Substitutions in a nanobody against a Vibrio mobile element protein

The target is a mobile element protein from Vibrio, or possibly one domain of it. The site is largely helical, with adjoining loops, and mixes hydrophobic and charged side chains.

Target sequence: MSDKELEVRPYDPLYKQNLKRKNLKLVTEAGYIPTCLAEFHYRIRKENHIIDFYPSTETWIIVSNDHTKPRFGMLSMIRFLDKI

Starting nanobody (VHH) sequence: EVQLVESGGGLVQPGGSLTLSCAASGFTISDDIMAWYRQAPGKKRELVAGIFVSGGTFYMDSVKGRFTISRDNAKNSVYLQMNSLRAEDTAVYYCATISGGDGYGDPDYGEKSLWGQGTLVTVSS

Co-folded model of the target and the binder:
């Protein structure tokens, strides 16, 4: 880890849980109700798409068509969901 | 022509209120996530508040309880009601769509994010 100050911040065992909670609330405010697949792994189904996302890292994948490249940003995921 | 035009900025005393307006033309705001950003001199542009297509809202922590975003789809406009203003709220405020590629919704990269010209809010004694 040779990043800016973000990579050297003190260990915070609640950071992943807090970011998860914040991002799950964001998704709910956007009008979507995810299914919990695992502690940090969630799924939304809409139309013929299946979207998996990881609220603690803000990553998401379109499972129904392409699994090889993760996408980033909860707002970008929500915008994608809004347009399908 | 696709356009966002902000208005309503001005000089206000601490503790005062302002209402910012954003009129959209050339597209329908009800189909997009709409947001207000702000940028103070020498600082990065930061997300202040947003409103989802669903009508749900979100706010940065420092403005929660003081600012209210709303949307009037009939007028194709977005508003930001700012109450209990503080000196730290001084900035140029921008109305924007949340846009980007398939996961790159960061407007800093010159994606098709639509920004207005901004309206200046100054909170000063």
């Amino acid at each position: 880890m040779s990043d800016k100050e973000l990579e050297v911040r003190p260990y915070d065992p609640l950071y992943k849980q807090n970011l998860k909670r914040k991002n799950l609330k964001l998704v709910t405010e956007a009008g979507y109700i995810p299914t919990c697949l695992a502690e940090f792994h969630y799924r939304i189904r809409k139309e013929n798409h299946i979207i998996d996302f990881y609220p603690s890292t803000e990553t998401w994948i379109i499972v129904s068509n392409d699994h090889t490249k993760p996408r980033f940003g909860m707002l970008s995921m929500i915008r994608f969901l809004d347009k399908i | 022509e696709v356009q966002l035009v902000e208005s309503g900025g001005g000089l206000v005393q601490p503790g005062g209120s302002l209402t910012l307006s954003c009129a959209a033309s050339g597209f329908t705001i009800s189909d997009d996530i709409m947001a207000w950003y702000r940028q103070a001199p020498g600082k990065k542009r930061e997300l202040v508040a947003g409103i989802f297509v669903s009508g749900g809202t979100f706010y940065m922590d420092s403005v929660k309880g003081r600012f209210t975003i709303s949307r009037d789809n009939a007028k194709n406009s977005v508003y930001l009601q700012m109450n209990s203003l503080r000196a730290e709220d001084t900035a140029v405020y921008y109305c924007a769509t949340i846009s980007g590629g398939d996961g790159y919704g960061d407007p800093d990269y010159g994606e098709k994010s639509l920004w207005g010209q901004g309206t200046l809010v100054t909170v000063s004694s």

Residues are numbered sequentially along each chain, not by an antibody scheme. All structures and outcomes here are model predictions, untested by experiment.

At the start, binder Phe52 and Phe58 in CDR2 lie against target Leu26 and Leu75, CDR1 meets target Arg79 and Lys83, and CDR3 reaches target Arg71 and Phe72. Each candidate is made from and compared with the parent sequence, the best design so far.

The first candidate, Asp32→Glu in CDR1 with Gly103→Val in CDR3, is expected to enhance affinity. Aspartate forms a salt bridge only with target Lys83, whereas the longer glutamate also reaches Arg79. Position 103 trades a backbone hydrogen bond with target Phe72 for packing against Arg71. Either change could account for the gain, and both are carried forward.

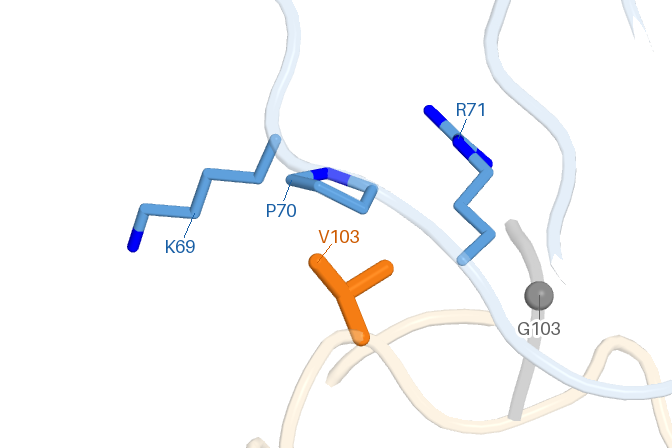
Gly103→Val near target Lys69, Pro70 and Arg71, with the old binder laid onto the new pose (old side chain gray, new one orange, target residues blue). Only one of the repeated predictions is pictured each time, with dashes for its possible hydrogen bonds; the text follows the consensus of the predictions, so the two can differ.

Glu32→Ala with Glu111→Arg in CDR3 is predicted to be very harmful. In the parent sequence both glutamates pair with target Arg79, and Glu32 also with Lys83. The variant has no reliable pose, but removing both acids and bringing a positive charge toward this basic patch is a plausible cause.

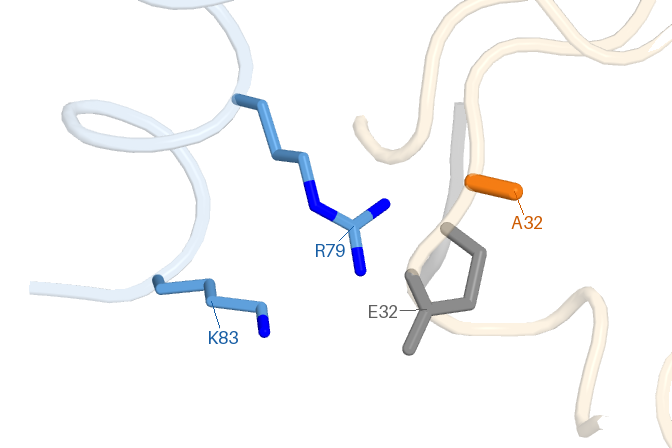
Glu32→Ala beside target Arg79 and Lys83.

Asp31→Tyr in CDR1 with Ser99→Glu in CDR3 is far inferior by the score, and the complex cannot be modelled with confidence. Binder Asp31 holds target Lys83 through a backbone hydrogen bond, while Ser99 only grazes target Ser76 and Arg79. These modest contacts do not explain so large a loss.

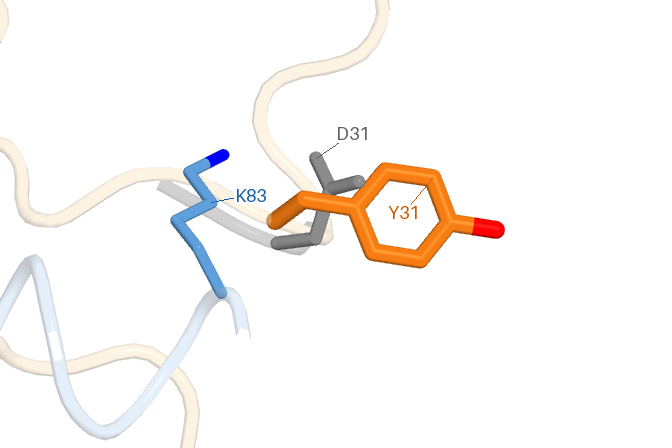
Asp31→Tyr beside target Lys83, with the variant laid onto the parent pose.

Shortening two acids, Glu32→Asp and Glu111→Asp, is expected to reduce affinity. The pose shifts, Asp32 keeps target Lys83 but misses Arg79, and Asp111 loses both the packing and the salt bridge that glutamate makes with Arg79. Since charge is unchanged, reach appears to matter here.

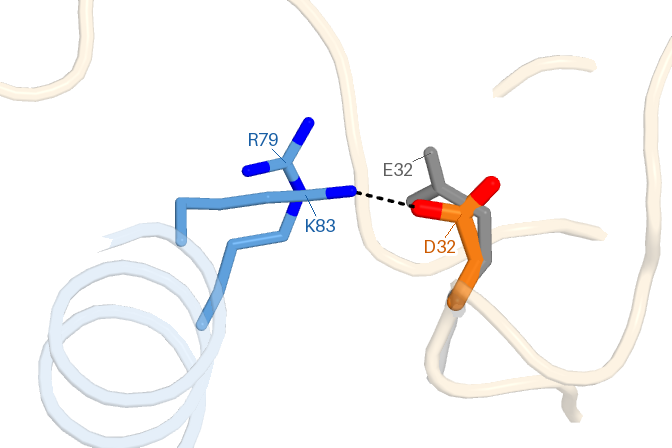
Glu32→Asp with target Arg79 and Lys83.

Glu32→Lys with Ile98→Lys in CDR3 is expected to reduce affinity sharply, and leaves the binder's placement uncertain. Lysine at 32 replaces the acid paired with target Arg79 and Lys83, and would probably repel them. Lysine at 98 puts a charge where isoleucine rests on target Leu75 and makes a backbone hydrogen bond to Arg79. Either could be costly.

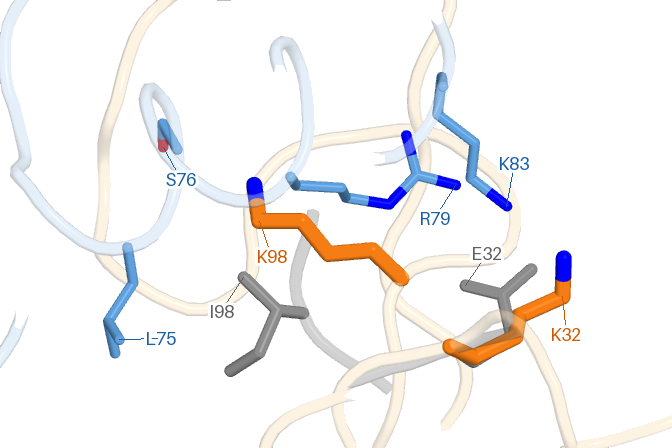
Ile98→Lys and Glu32→Lys laid onto the parent pose, near target Leu75, Ser76, Arg79 and Lys83.

The candidate with Phe52→Tyr in CDR2 and Tyr104→Pro in CDR3 is far inferior by the score and yields no dependable pose. Binder Phe52 sits among target Leu26, Glu29, Ala30, Leu75 and Ile78, a mostly nonpolar setting where an added hydroxyl may lack room or a partner. Tyr104 only brushes target Pro70, but proline could distort the loop, so the blame cannot be assigned.

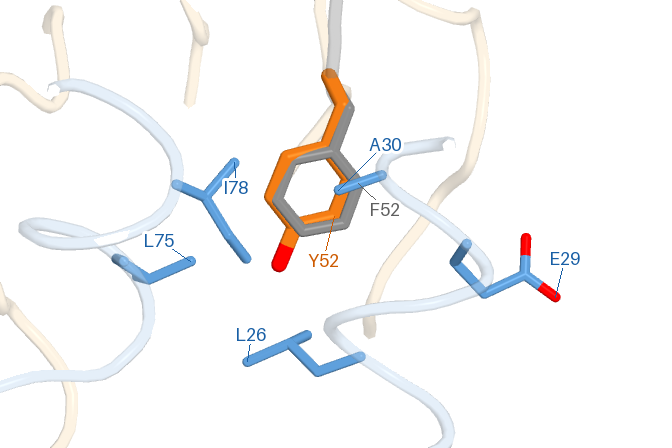
Phe52→Tyr laid onto the parent pose, among target Leu26, Glu29, Ala30, Leu75 and Ile78.

Pairing Ile33→Leu in CDR1 with Gly56→Arg in CDR2 is predicted to be very harmful. Ile33 lies against target Ile78 and Arg79, and Gly56 hardly reaches target Glu29. Leucine's different branching may fit the helix poorly, or the CDR2 turn may need glycine's flexibility. Without a trustworthy pose for the variant, both ideas remain guesses.

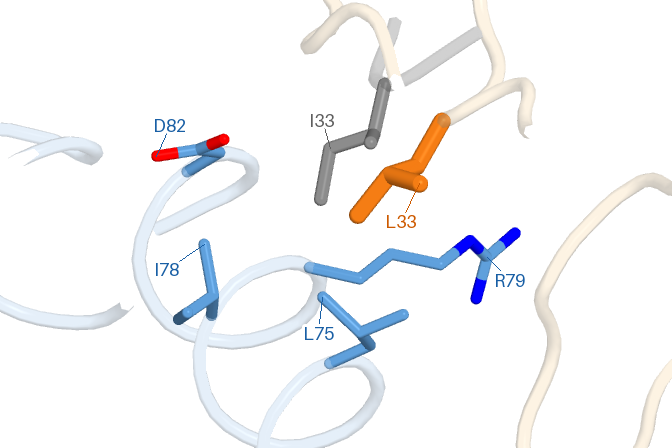
Ile33→Leu near target Leu75, Ile78, Arg79 and Asp82.

Ile98→Tyr with Ser99→Gln in CDR3 is predicted to be harmless, with no clear gain. Tyrosine keeps the contact with target Leu75 and the backbone hydrogen bond to Arg79, and spreads onto Ser76 and Arg79. Position 99 goes from a glancing contact to its own backbone hydrogen bond with Arg79. More contacts need not make a better design, and the parent sequence stays.

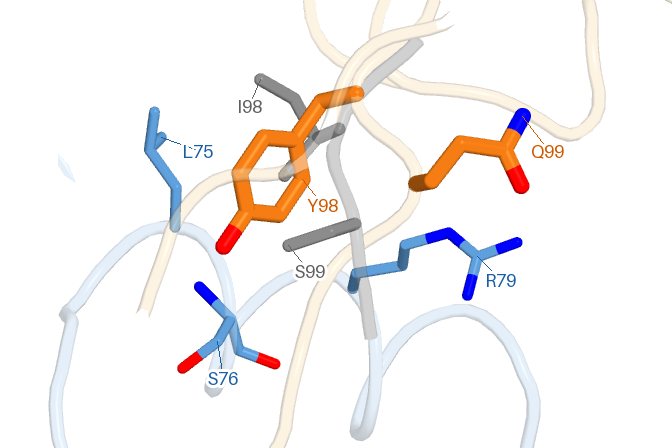
Ile98→Tyr and Ser99→Gln beside target Leu75, Ser76 and Arg79.

Asp31→Thr in CDR1 with Ser54→Arg in CDR2 is expected to enhance affinity greatly. Position 31 keeps its backbone hydrogen bond to target Lys83. Where Ser54 bonds to the backbone of target Glu29 and Ala30, the longer arginine reaches the backbone of Gly31 and lies against Tyr32, despite the like charge of target Lys46 nearby. Binder Ser99 also gains a backbone hydrogen bond to target Ser76. The contacts suggest arginine as the main contributor, though it is not tested alone. Both substitutions enter the parent sequence.

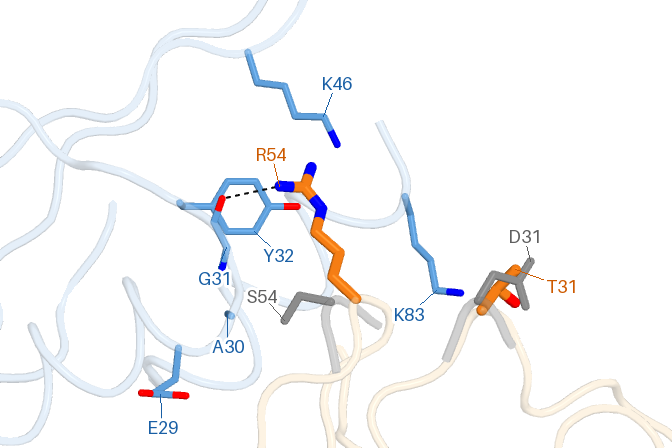
Ser54→Arg and Asp31→Thr with target Glu29, Ala30, Gly31, Tyr32, Lys46 and Lys83.

Asp102→Ser with Ser113→Asn, both in CDR3, is predicted to be helpful. The pose shifts, and position 102 exchanges its backbone hydrogen bond with target Phe72 for a hydrogen bond to Glu58, an acid that aspartate would probably avoid. Binder Gly101 now bonds backbone to backbone with target Met74, Leu75 and Ser76 at the start of a helix. Binder Lys64 no longer sits close to the like charge of target Lys25, while the Ser99 bond to target Ser76 and the Glu111 salt bridge to target Arg79 are lost. Position 113 has no lasting contact before or after. Both substitutions are kept.

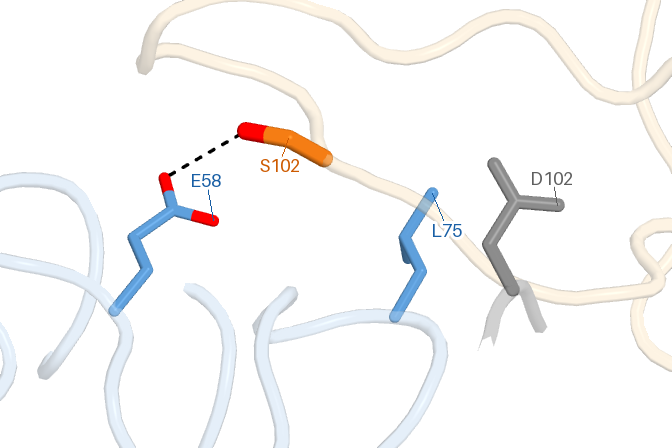
Asp102→Ser near target Glu58 and Leu75, with the old binder laid onto the new pose.

With Arg54→Leu in CDR2 and Gly105→His in CDR3, the candidate is far inferior by the score and has no convincing pose. Leucine's side chain cannot replace arginine's hydrogen bond to the backbone of target Gly31. Histidine adds bulk where Gly105 makes a backbone hydrogen bond to target Glu58. The loss fits a need for a hydrogen bond donor at 54, although histidine may contribute.

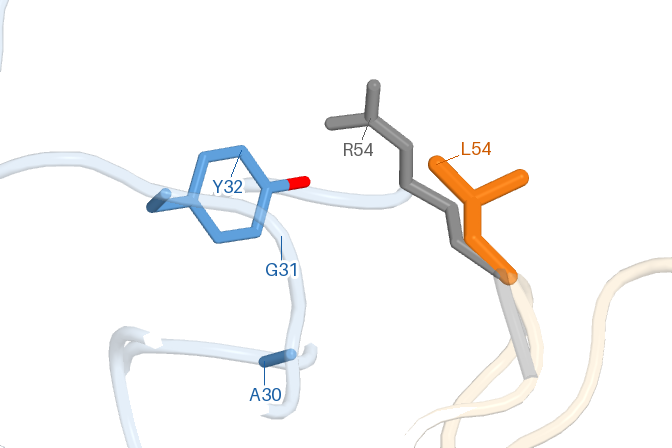
Arg54→Leu laid onto the parent pose, near target Ala30, Gly31 and Tyr32.

Thr31→Trp in CDR1 with Thr57→Arg in CDR2 is expected to leave affinity about the same, and is not adopted. Tryptophan keeps the backbone hydrogen bond to target Lys83, while position 57 loses its backbone hydrogen bond to target Glu29 and merely skims that residue. Position 31 seems tolerant of bulk, which casts suspicion on Ser99→Glu in the earlier pairing with Asp31→Tyr, although the parent sequence differs.

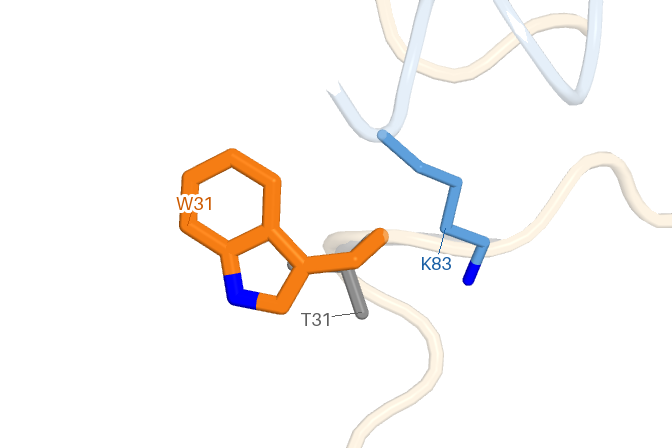
Thr31→Trp beside target Lys83.

Gly100→Ala with Gly101→Glu in CDR3 is predicted to be harmful. Position 100 makes only faint contacts either way, but Glu101 loses the backbone bonds to target Met74, Leu75 and Ser76 and just grazes Phe72. As the pose shifts, binder Ser102 leaves target Glu58, and Val103 leaves Leu26 and Leu75, its packing partners in the current parent sequence. Glycine at 101 probably lets the loop approach the helix closely.

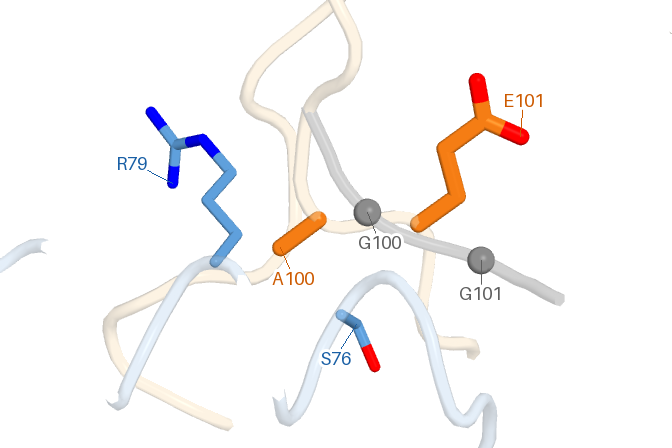
Gly101→Glu and Gly100→Ala near target Ser76 and Arg79, with the old binder laid onto the new pose.

Thr57→Ile in CDR2 with Gly105→Asp in CDR3 is about level by the score. The backbone hydrogen bonds from these positions to target Glu29 and Glu58 disappear, Asp105 sits near the like charge of Glu58, and binder Phe58 loses target Leu75. New packing of Asp105 and Ser102 against target Phe72 may compensate. The parent sequence is unchanged.

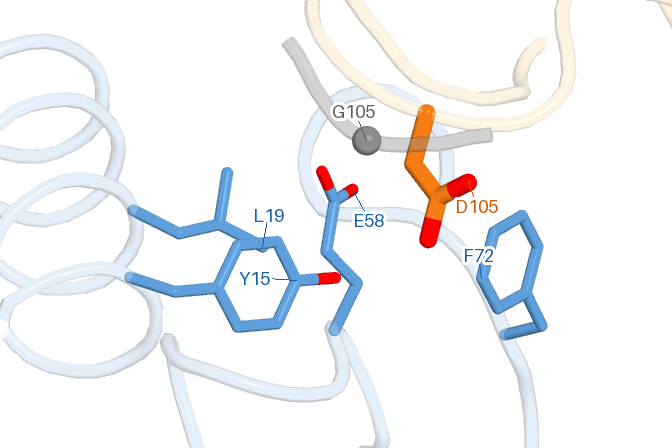
Gly105→Asp among target Tyr15, Leu19, Glu58 and Phe72.

Restoring two starting residues, Glu32→Asp and Ser102→Asp, is expected to reduce affinity greatly. Glu32 pairs only with target Lys83 in this parent sequence, and aspartate preserves that bridge. Asp102, however, loses the hydrogen bond to target Glu58 and only brushes Arg71, Phe72 and Ser76. The pose shifts and binder Gly101 loses its backbone bonds to the helix, so position 102 looks the likelier cause.

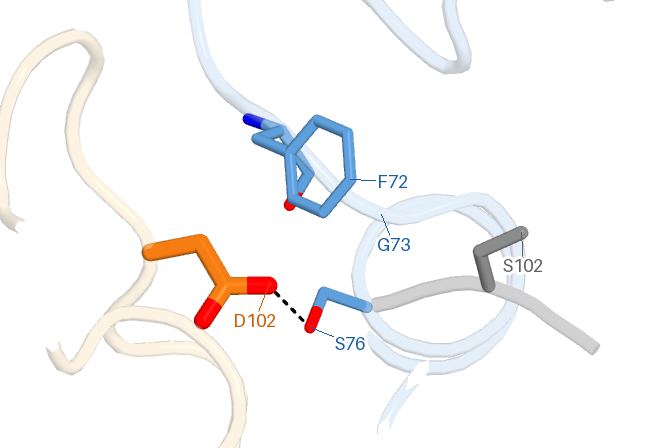
Ser102→Asp near target Phe72, Gly73 and Ser76, with the old binder laid onto the new pose.

Ser102→Asp with Val103→Gly is inferior by the score. Asp102 gives up target Glu58 for a slight touch on Phe72, and glycine removes valine's packing against target Leu26 and Leu75. The pose moves, the Gly101 backbone bonds go again, and binder Lys64 returns to the vicinity of target Lys25. Both candidates that restore Asp102 lose the same bonds, which suggests that an acid here disfavors this loop arrangement.

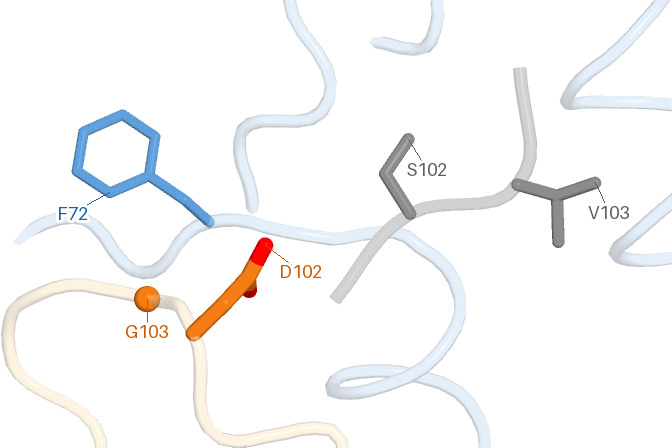
Ser102→Asp and Val103→Gly near target Phe72, with the old binder laid onto the new pose.

The best design overall carries Asp31→Thr, Asp32→Glu, Ser54→Arg, Asp102→Ser, Gly103→Val and Ser113→Asn. It is far superior to the start by the score, and its interface is predicted with confidence.

Final sequence: EVQLVESGGGLVQPGGSLTLSCAASGFTISTEIMAWYRQAPGKKRELVAGIFVRGGTFYMDSVKGRFTISRDNAKNSVYLQMNSLRAEDTAVYYCATISGGSVYGDPDYGEKNLWGQGTLVTVSS

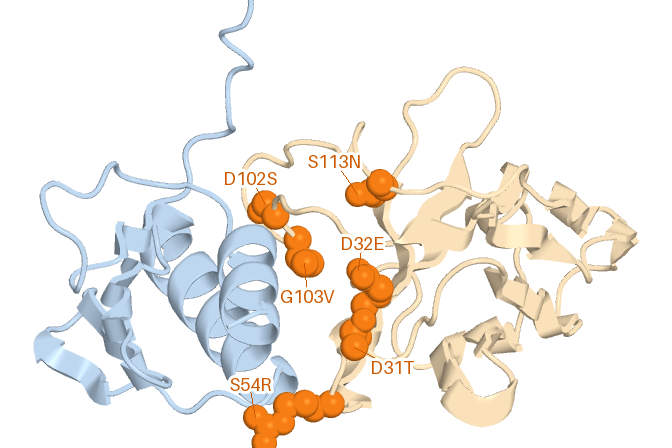
The whole final complex, with the target pale blue, the binder pale orange and the side chains that differ from the start as orange spheres.

The predictions favor a binder that covers the target's hydrophobic patch around Leu26 and Leu75 with nonpolar side chains, here Phe52, Phe58, Ile98 and Val103, with tyrosine also tolerated at 98. Around that patch they favor an acid at 32, preferably glutamate, facing target Lys83, Ile33 against target Arg79, and arginine at 54 bonding to the backbone of target Gly31. In CDR3 they favor Gly101 against the start of the helix at target Met74, and a small, neutral, polar residue at 102 facing target Glu58. Binder positions 31 and 57 appear permissive. With the caution that every substitution is tested in a pair, the predictions argue against removing or reversing the charge at 32, lysine at 98, acids at 99, 101 or 102, leucine at 33 or 54, a hydroxyl on Phe52, and replacing Gly56 with arginine or Tyr104 with proline.